The target was the LytTR family transcriptional regulator DNA-binding domain-containing protein from Aquirufa antheringensis.

Target sequence: MFVKDGFLFNRMSLRIKINDILWIKGLGNYSILILKNGRTYTSSRTLKVFELLLKEHGFIRPSKFSLVNLAYVIMPSKTPVSILQLKPTLEKIPVSRRRHAEIANLLLQYNS

Starting minibinder sequence: QPPEDEEERLARKRRKMIADVRRYARKAGVGSPAEIEAAVQRLRNMPFVDPEDVDEDDEDDDDDDDDDDGRSALEHFADFIRELIAEAAQ

Predicted starting complex, target first:
């Protein structure tokens, strides 16, 4: 798969509702999908694959170690944005230095 | 319909991931042998998702040496393994 109708699929029977994904952690060539209810899934795909699959679903890439669902980002009140905080877990996700401007611009676009 | 081919592909990828986790835990010096096996067991119990149509060579990733936290991919892996060990101990 693929993404269809707001779900991420294996071909078999496993379906993950995209809006339930809080963020995805990157670990080398592996990814860990972390859902808002605390459930986790493992994958042998990289974050780059998920970034492409989810690009029209409001996910941003603050670093090579994280892909984050904007719907759960607590909007920062200051720039530069060097850390994103997620609700409901209050997880703190670092933004790499070279991505500060890009992430700030994406957050402004999301609010407009 | 040969779902077996896809099941076999997913099983092979999962076995490779688990083998890599053991190897990286030993390389990073994280956990006793018993703790590493408990972490592996927790990892085996997580559902595995690989989108099926993206073939291939999605190898990537350049090493992004400009990461703000200053930590390598191995160190991020080590932190994940420490989390698995801690969760297995609960």
């Amino acid at each position: 798969m693929f993404v269809k109708d707001g779900f991420l699929f294996n071909r078999m029977s496993l379906r993950i509702k995209i809006n339930d994904i809080l963020w995805i952690k990157g670990l080398g060539n592996y990814s860990i999908l972390i859902l808002k209810n605390g459930r986790t899934y493992t994958s042998s795909r990289t974050l780059k694959v998920f970034e492409l699959l989810l690009k029209e679903h409001g996910f941003i890439r603050p670093s090579k170690f994280s892909l984050v669902n904007l719907a759960y980002v607590i909007m920062p009140s200051k720039t530069p944005v060097s850390i994103l905080q997620l609700k409901p877990t209050l997880e703190k996700i670092p933004v790499s230095r070279r991505r500060h401007a890009e992430i700030a611009n994406l957050l402004l676009q999301y609010n407009s | 319909q040969p779902p077996e081919d896809e099941e076999e592909r997913l099983a092979r990828k999962r076995r490779k991931m688990i083998a890599d986790v053991r190897r990286y835990a030993r390389k990073a010096g994280v956990g006793s042998p018993a703790e590493i096996e408990a972490a592996v067991q927790r990892l085996r119990n997580m559902p595995f998702v690989d989108p099926e149509d993206v073939d291939e060579d999605d190898e990537d990733d350049d090493d992004d040496d400009d990461d703000d936290d200053g930590r390598s991919a191995l160190e991020h892996f080590a932190d994940f393994i420490r989390e698995l060990i801690a969760e297995a101990a609960q």

All structures and binding effects described here were inferred by computation, not observed in experiments.

The first variant changed glutamate 52 to proline in a binder loop, and it was predicted to bind about as tightly as the starting design, which remained the baseline. Glu52 had formed a salt bridge with the target's Arg11, whereas proline rested against that arginine and the target's Phe2. The neighbouring binder residue, Asp53, took over the salt bridge, which may have offset the loss.

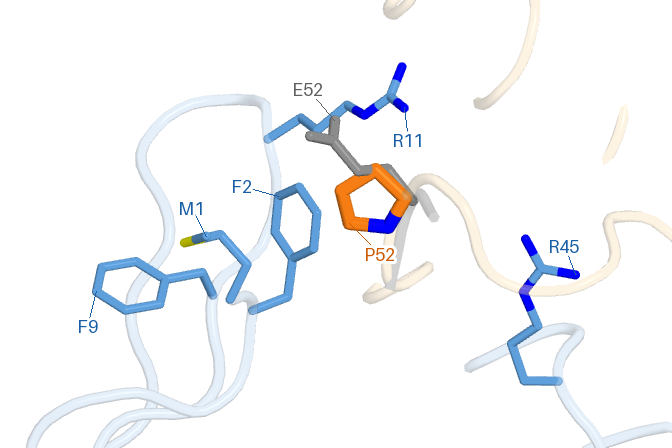
Glutamate 52 to proline, with the old side chain in gray, the new one in orange, and target residues including Phe2 and Arg11 in blue. Only one of the repeated predictions is pictured each time, with dashes for its possible hydrogen bonds; the discussion ignores those that don't recur across predictions.

Mutating valine 49 to tyrosine and histidine 76 to tryptophan lowered predicted affinity. Tyr49 kept valine's contacts with the target's Leu14, Ile16 and Tyr41 and added hydrogen bonds to the target backbone from Leu8 to Asn10. Trp76 stayed against the target's Phe65 and also reached its Lys25. However, the binder's Pro51 lost the target's Phe50 and Leu53, and its Phe77 lost the target's Tyr30, suggesting that the added bulk disturbed nearby packing.

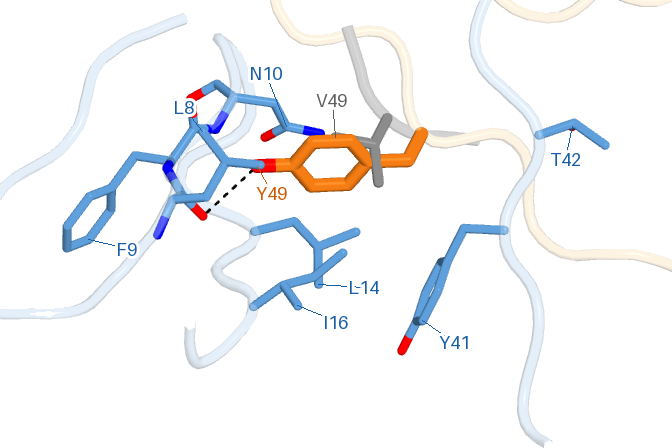
Valine 49 to tyrosine, with target residues including Asn10, Leu14, Ile16 and Tyr41.

For predicted binding, aspartate 55 to proline was inconsequential. Neither side chain made lasting contact with the target, and the loop appeared to tolerate the more rigid residue.

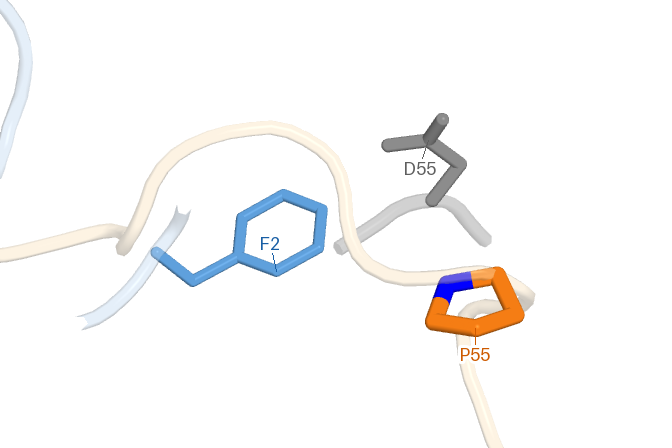
Aspartate 55 to proline near the target's Phe2, with the old binder overlaid on the new pose.

According to the model, combining glutamate 6 to phenylalanine, phenylalanine 48 to tyrosine and glutamate 56 to methionine left affinity about the same. Tyr48 lay along the target's Thr42, Ser43 and Ser44, as phenylalanine had, and added hydrogen bonding to Ser44. Phe6 extended from the target's Arg11 to its Met12, while Met56 found the target's Val49 and Leu53. These extra contacts brought no evident benefit.

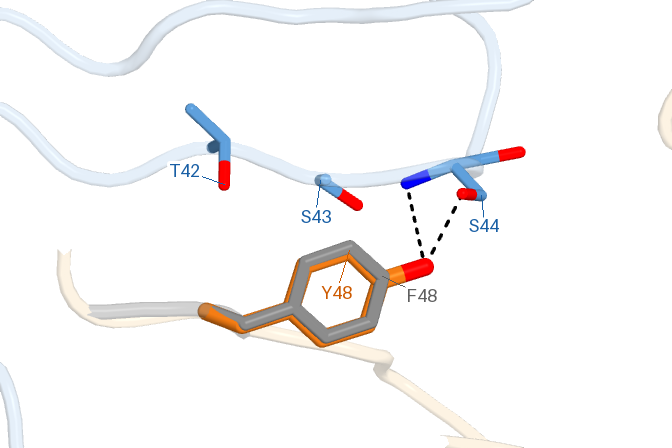
Phenylalanine 48 to tyrosine, with the target's Thr42, Ser43 and Ser44.

Aspartate 53 to glycine with aspartate 68 to proline made for an essentially unchanged binder in the prediction. Position 53 only grazed the target's Phe2 in either form. Pro68 gave up a salt bridge with the target's Arg97 but settled against its Ser63, Phe65 and Pro94 to Ser96, perhaps an even trade of charge pairing for packing.

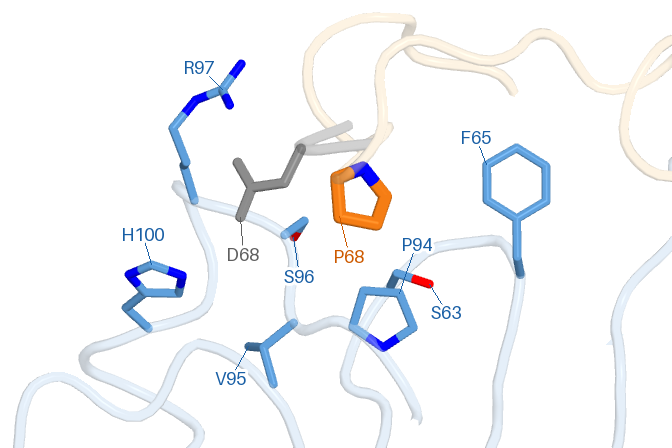
Aspartate 68 to proline, with target residues including Phe65, Pro94, Ser96 and Arg97.

In silico, the variant carrying glutamate 6 to phenylalanine, phenylalanine 48 to arginine and arginine 71 to asparagine fell far below the baseline in affinity. The pose shifted, Arg48 left the target's Thr42 to Ser44 stretch, and the binder's Asp20 lost its hydrogen bond to the target's Tyr30. Phe6 made no steady contact, and position 71 remained marginal. A positive charge close to the target's Arg45 may have been unfavorable, although the mutation at 48 was not tested alone.

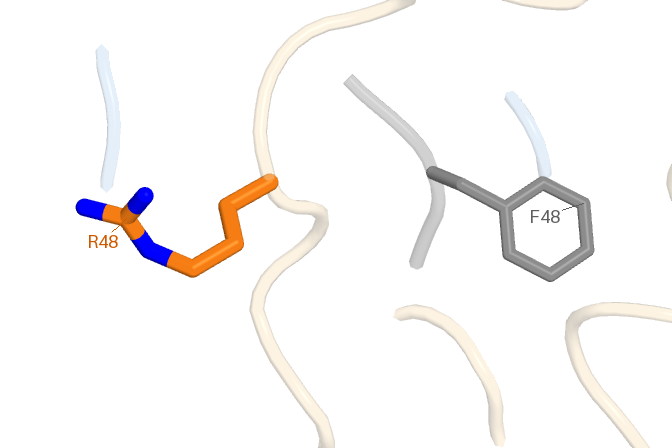
Phenylalanine 48 to arginine, with the old binder overlaid on the new pose and no target residue close enough to be drawn.

The histidine 76 to alanine variant was predicted to hold the target as tightly as the baseline did. Alanine still touched the target's Phe65 from the binder's third helix, so the imidazole ring seemed dispensable.

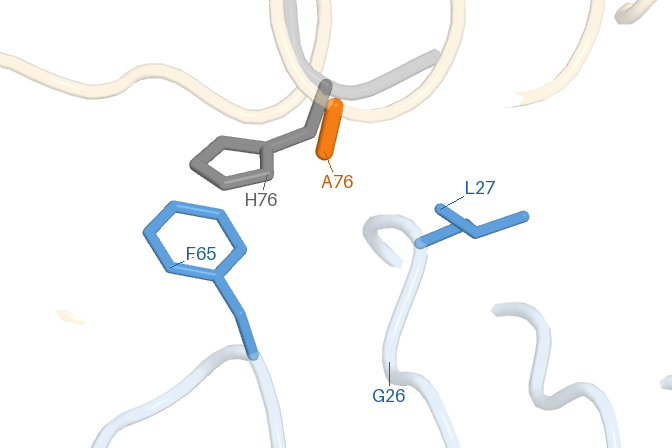
Histidine 76 to alanine, with the target's Gly26, Leu27 and Phe65.

Aspartate 20 to proline brought predicted affinity down. Asp20, in the binder's first helix, had leaned on the target's Tyr30 and hydrogen-bonded to it, and proline did neither. Proline also lacks the amide hydrogen that a helix relies on, so distortion may have compounded the loss.

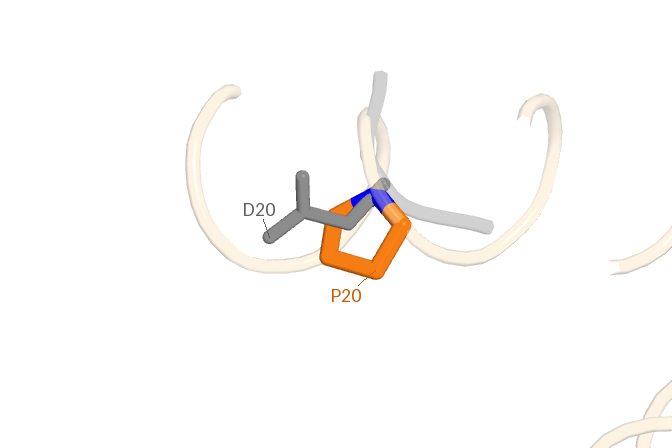
Aspartate 20 to proline, with the old binder overlaid on the new pose and no target residue near enough to appear.

Pairing methionine 17 to histidine with glutamate 52 to proline was harmful to modelled binding. His17 stayed against the target's Tyr30 and Thr42 and hydrogen-bonded to the threonine, but the binder's Pro47 lost a hydrogen bond to that same residue and its Phe77 lost Tyr30. Pro52 exchanged the target's Arg11 for its Phe2. Since the proline alone had been neutral, the likelier cause was a polar ring in a site suited to a nonpolar chain.

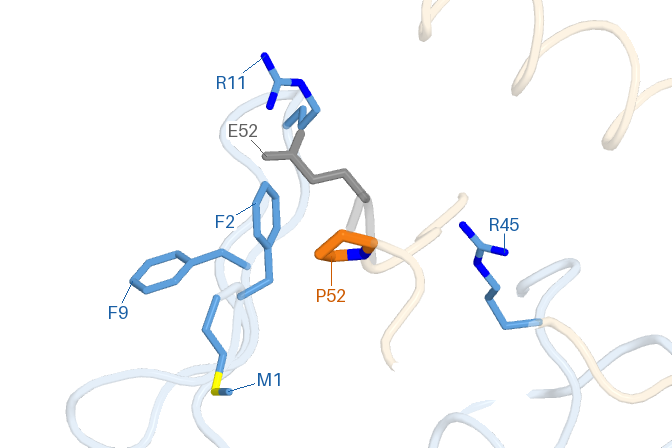
Glutamate 52 to proline, with target residues including Phe2, Phe9 and Arg11.

The model indicated that aspartate 60 to glutamate probably did not alter affinity. Aspartate had only brushed the target's Lys48, whereas the longer glutamate formed a salt bridge with the target's Arg61 and hydrogen bonds with its Asn29 and Lys48. The cost of ordering and desolvating an acidic loop may have cancelled these gains.

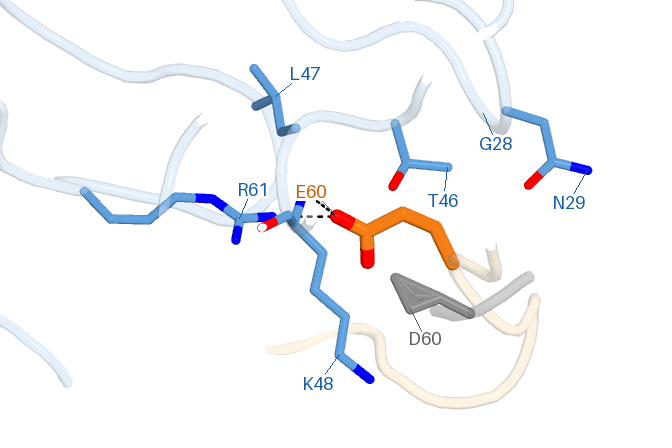
Aspartate 60 to glutamate, with target residues including Asn29, Thr46, Lys48 and Arg61.

Changing methionine 46, phenylalanine 48 and phenylalanine 77 each to leucine gave a worse predicted binder. Leu46 preserved the contact with the target's Thr42, but Leu48 no longer reached the target's Ser44, and Leu77 kept the target's Leu27 while losing its Tyr30. Either replacement of an aromatic ring could have weakened the fit.

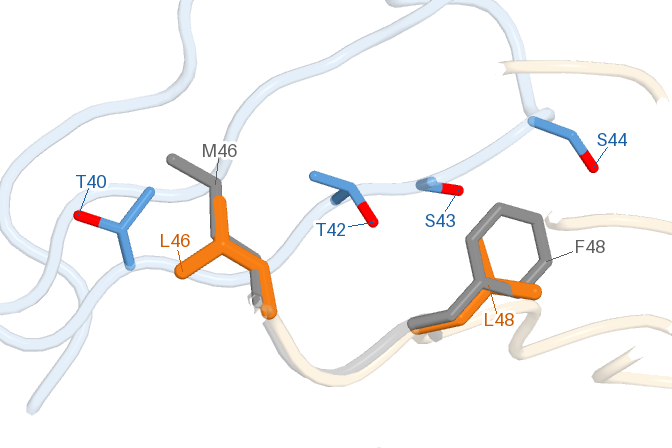
Phenylalanine 48 to leucine and methionine 46 to leucine, with the target's Thr40, Thr42, Ser43 and Ser44.

With phenylalanine 48 to methionine, computed affinity improved, and this variant became the baseline. Methionine touched the target's Thr42 to Ser44 more lightly than the ring had and also skimmed its Asn10 and Leu14. Elsewhere, the binder's Lys13 reached the target's Ser44, and its Asp68 engaged the target's Lys64 and Ser96. The contacts did not clearly explain the gain, though a flexible, unbranched chain may have let the loop seat more easily.

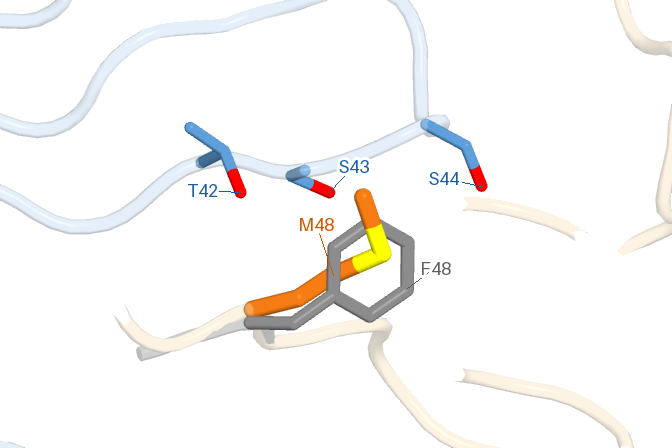
Phenylalanine 48 to methionine, with the target's Thr42, Ser43 and Ser44.

A variant combining valine 49 to threonine, valine 54 to isoleucine and aspartate 58 to asparagine was predicted to bind less tightly than the new baseline. Thr49 retained its backbone hydrogen bonds and met the target's Leu33, but lost the target's Leu14 and Tyr41. Ile54 let go of the target's Arg45, and Asn58 of its Thr46. A hydroxyl in valine's hydrophobic site was a plausible liability, but the effects could not be separated.

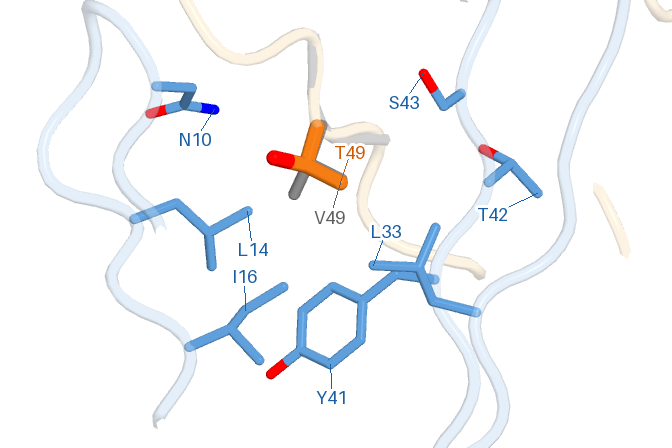
Valine 49 to threonine, with target residues including Leu14, Ile16, Leu33 and Tyr41.

Asparagine 45 to arginine together with methionine 46 to isoleucine raised predicted affinity, and both were carried forward. Position 45, in the binder's second helix, had no stable contact before or after. Ile46 kept the target's Thr42 and added its Tyr41, while the binder's Asp50 came against the target's Ser44. A β-branched residue may have suited the extended backbone beside this target strand, though an indirect contribution from the arginine remained possible.

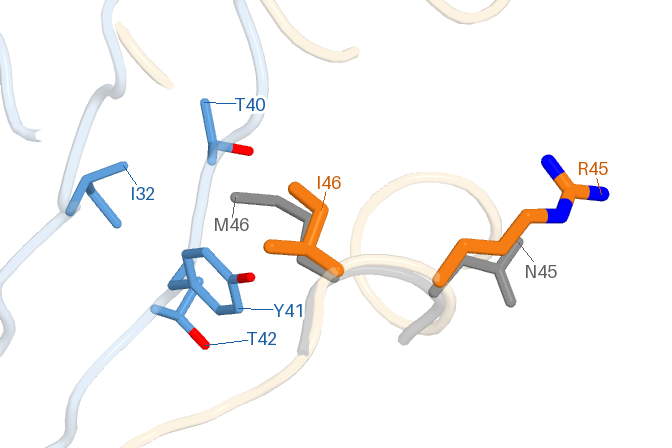
Methionine 46 to isoleucine and asparagine 45 to arginine, with the target's Ile32, Thr40, Tyr41 and Thr42.

Arginine 15 to alanine, aspartate 57 to glutamate and aspartate 60 to glutamine together made little difference to predicted binding. Positions 15 and 57 stayed clear of the target, and Gln60 loosened a contact with the target's Lys48. The binder's Asp50 traded hydrogen bonds with the target's Ser43 and Ser44 for a salt bridge with its Arg45, apparently at no net cost.

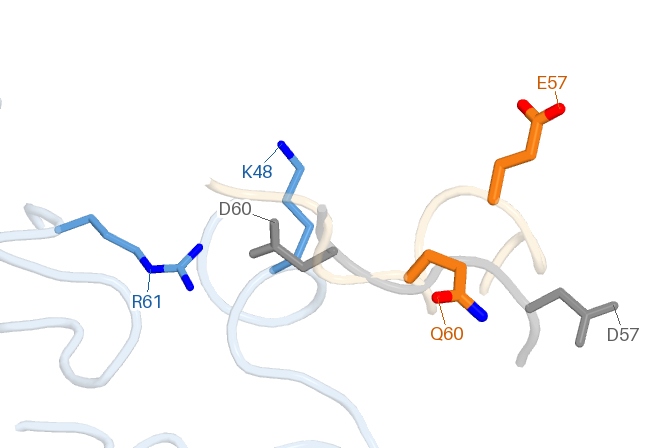
Aspartate 60 to glutamine and aspartate 57 to glutamate, with the target's Lys48 and Arg61.

By the model's estimate, arginine 14 to methionine with methionine 17 to leucine left affinity about where it was, and neither was kept. Met14 came only fleetingly near the target's Thr42. Leu17 reproduced methionine's contacts with the target's Tyr30 and Thr42, as suited a conservative hydrophobic exchange.

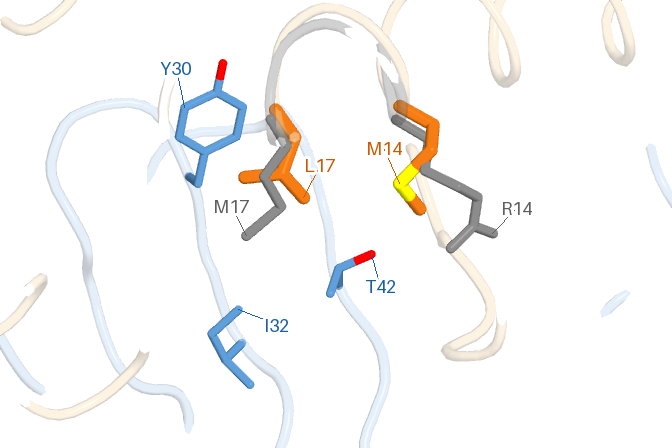
Methionine 17 to leucine and arginine 14 to methionine, with the target's Tyr30, Ile32 and Thr42.

On this baseline, glutamate 52 to proline yielded a binder of much the same predicted strength. Proline touched the target's Phe2 and gave up the salt bridge and hydrogen bond with its Arg11. The binder's Glu6 paired with that arginine instead, suggesting that another acidic residue could fill the role.

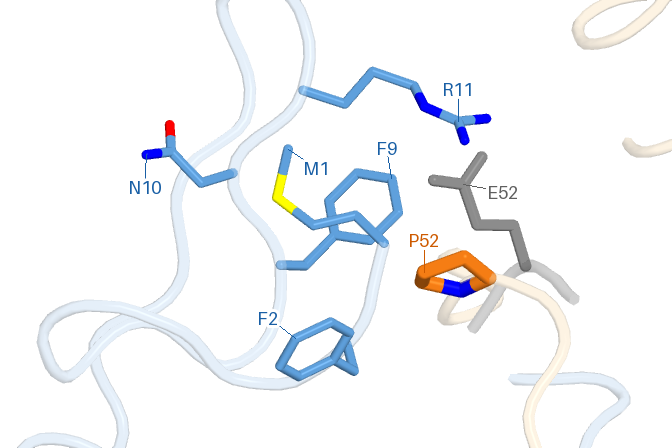
Glutamate 52 to proline, with target residues including Met1, Phe2 and Arg11.

In silico, methionine 17 to leucine, alanine 73 to valine and glutamate 83 to phenylalanine together improved affinity, establishing a new baseline. Leu17 stayed against the target's Tyr30 and Thr42, and its backbone now hydrogen-bonded to the tyrosine, although the binder's Asp20 and Phe77 lost their packing there. Val73, like alanine, only skirted the target's Phe65. Phe83 exchanged a salt bridge with the target's Lys25 for contact with its Thr40. Leu17 had brought no gain in the earlier pairing, so the third-helix mutations may have mattered more, but neither was isolated.

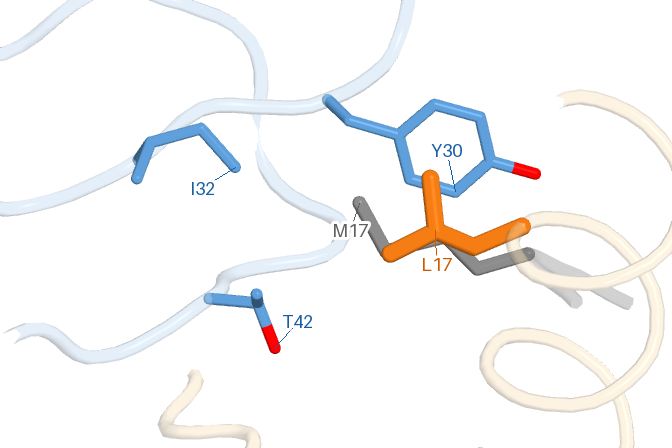
Methionine 17 to leucine, with the target's Tyr30, Ile32 and Thr42.

The variant with lysine 16 to arginine, valine 21 to phenylalanine and glutamate 52 to proline was predicted to bind far less tightly than the baseline. Position 16 stayed at the fringe of the target's Tyr30, position 21 had no regular contact, and Pro52 again lost the salt bridge to the target's Arg11. The binder's Arg9, Pro47 and Met48 lost interactions with the target's Ser44, Thr42 and Ser43, respectively. Because proline alone had been tolerated, a bulky Phe21 may have upset the binder's own packing, although the contacts did not establish this.

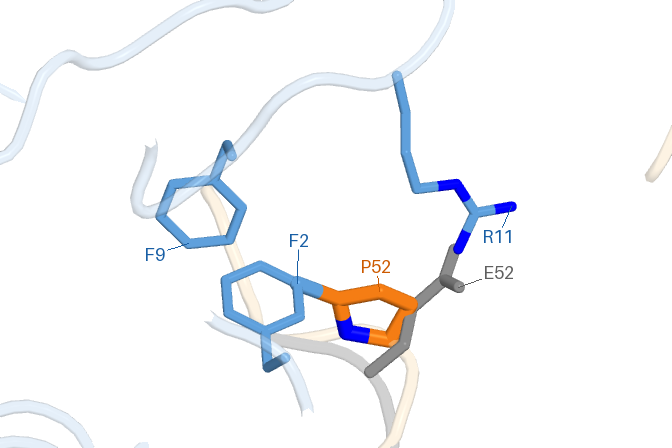
Glutamate 52 to proline, with the target's Phe2, Phe9 and Arg11.

The best design was therefore the baseline carrying Leu17, Arg45, Ile46, Met48, Val73 and Phe83. It was predicted to bind far better than the starting design, with a confidently modelled interface.

Final sequence: QPPEDEEERLARKRRKLIADVRRYARKAGVGSPAEIEAAVQRLRRIPMVDPEDVDEDDEDDDDDDDDDDGRSVLEHFADFIRFLIAEAAQ

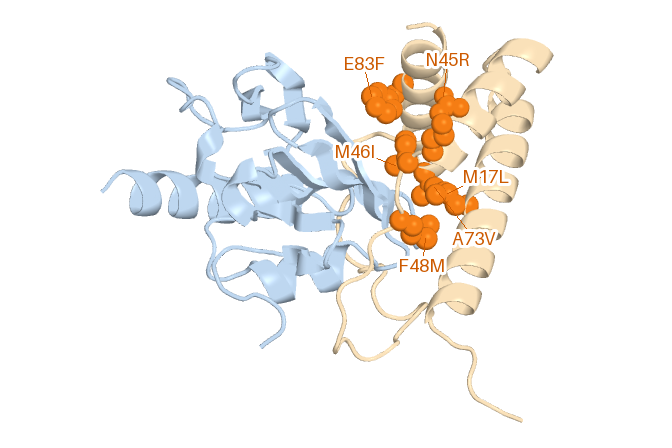
The final complex, with the target in pale blue, the binder in pale orange, and side chains that differ from the start as orange spheres.

The predictions favored an interface centred on binder residues 46 to 50, with the backbone of Pro47 and Val49 hydrogen-bonded to the target strand at Thr42 and Ser43. The best arrangement had isoleucine at 46 against the target's Tyr41, flexible methionine at 48, and compact, nonpolar valine at 49 among the target's Phe9, Leu14, Ile16 and Tyr41. Asp50 supplied polar contacts with the target's Ser43 and Ser44, and Pro51 covered its Phe50 and Leu53. From the helices, the favored designs placed methionine or leucine at 17 against the target's Tyr30 and Thr42, and phenylalanines at 77, 80 and 83 across its Leu27, Ile32 and Thr40, though position 80 was never varied.

The predictions disfavored proline at binder position 20. With less certainty, since the mutations came in groups, they also disfavored histidine at 17, phenylalanine at 21, arginine at 48, leucine at 48 or 77, and tyrosine or threonine at 49. Individual salt bridges from the acidic loop appeared replaceable, and adding contacts there earned little. Overall, the modelled target preferred intact backbone pairing along its strand, flanked by hydrophobic side chains of well-matched size.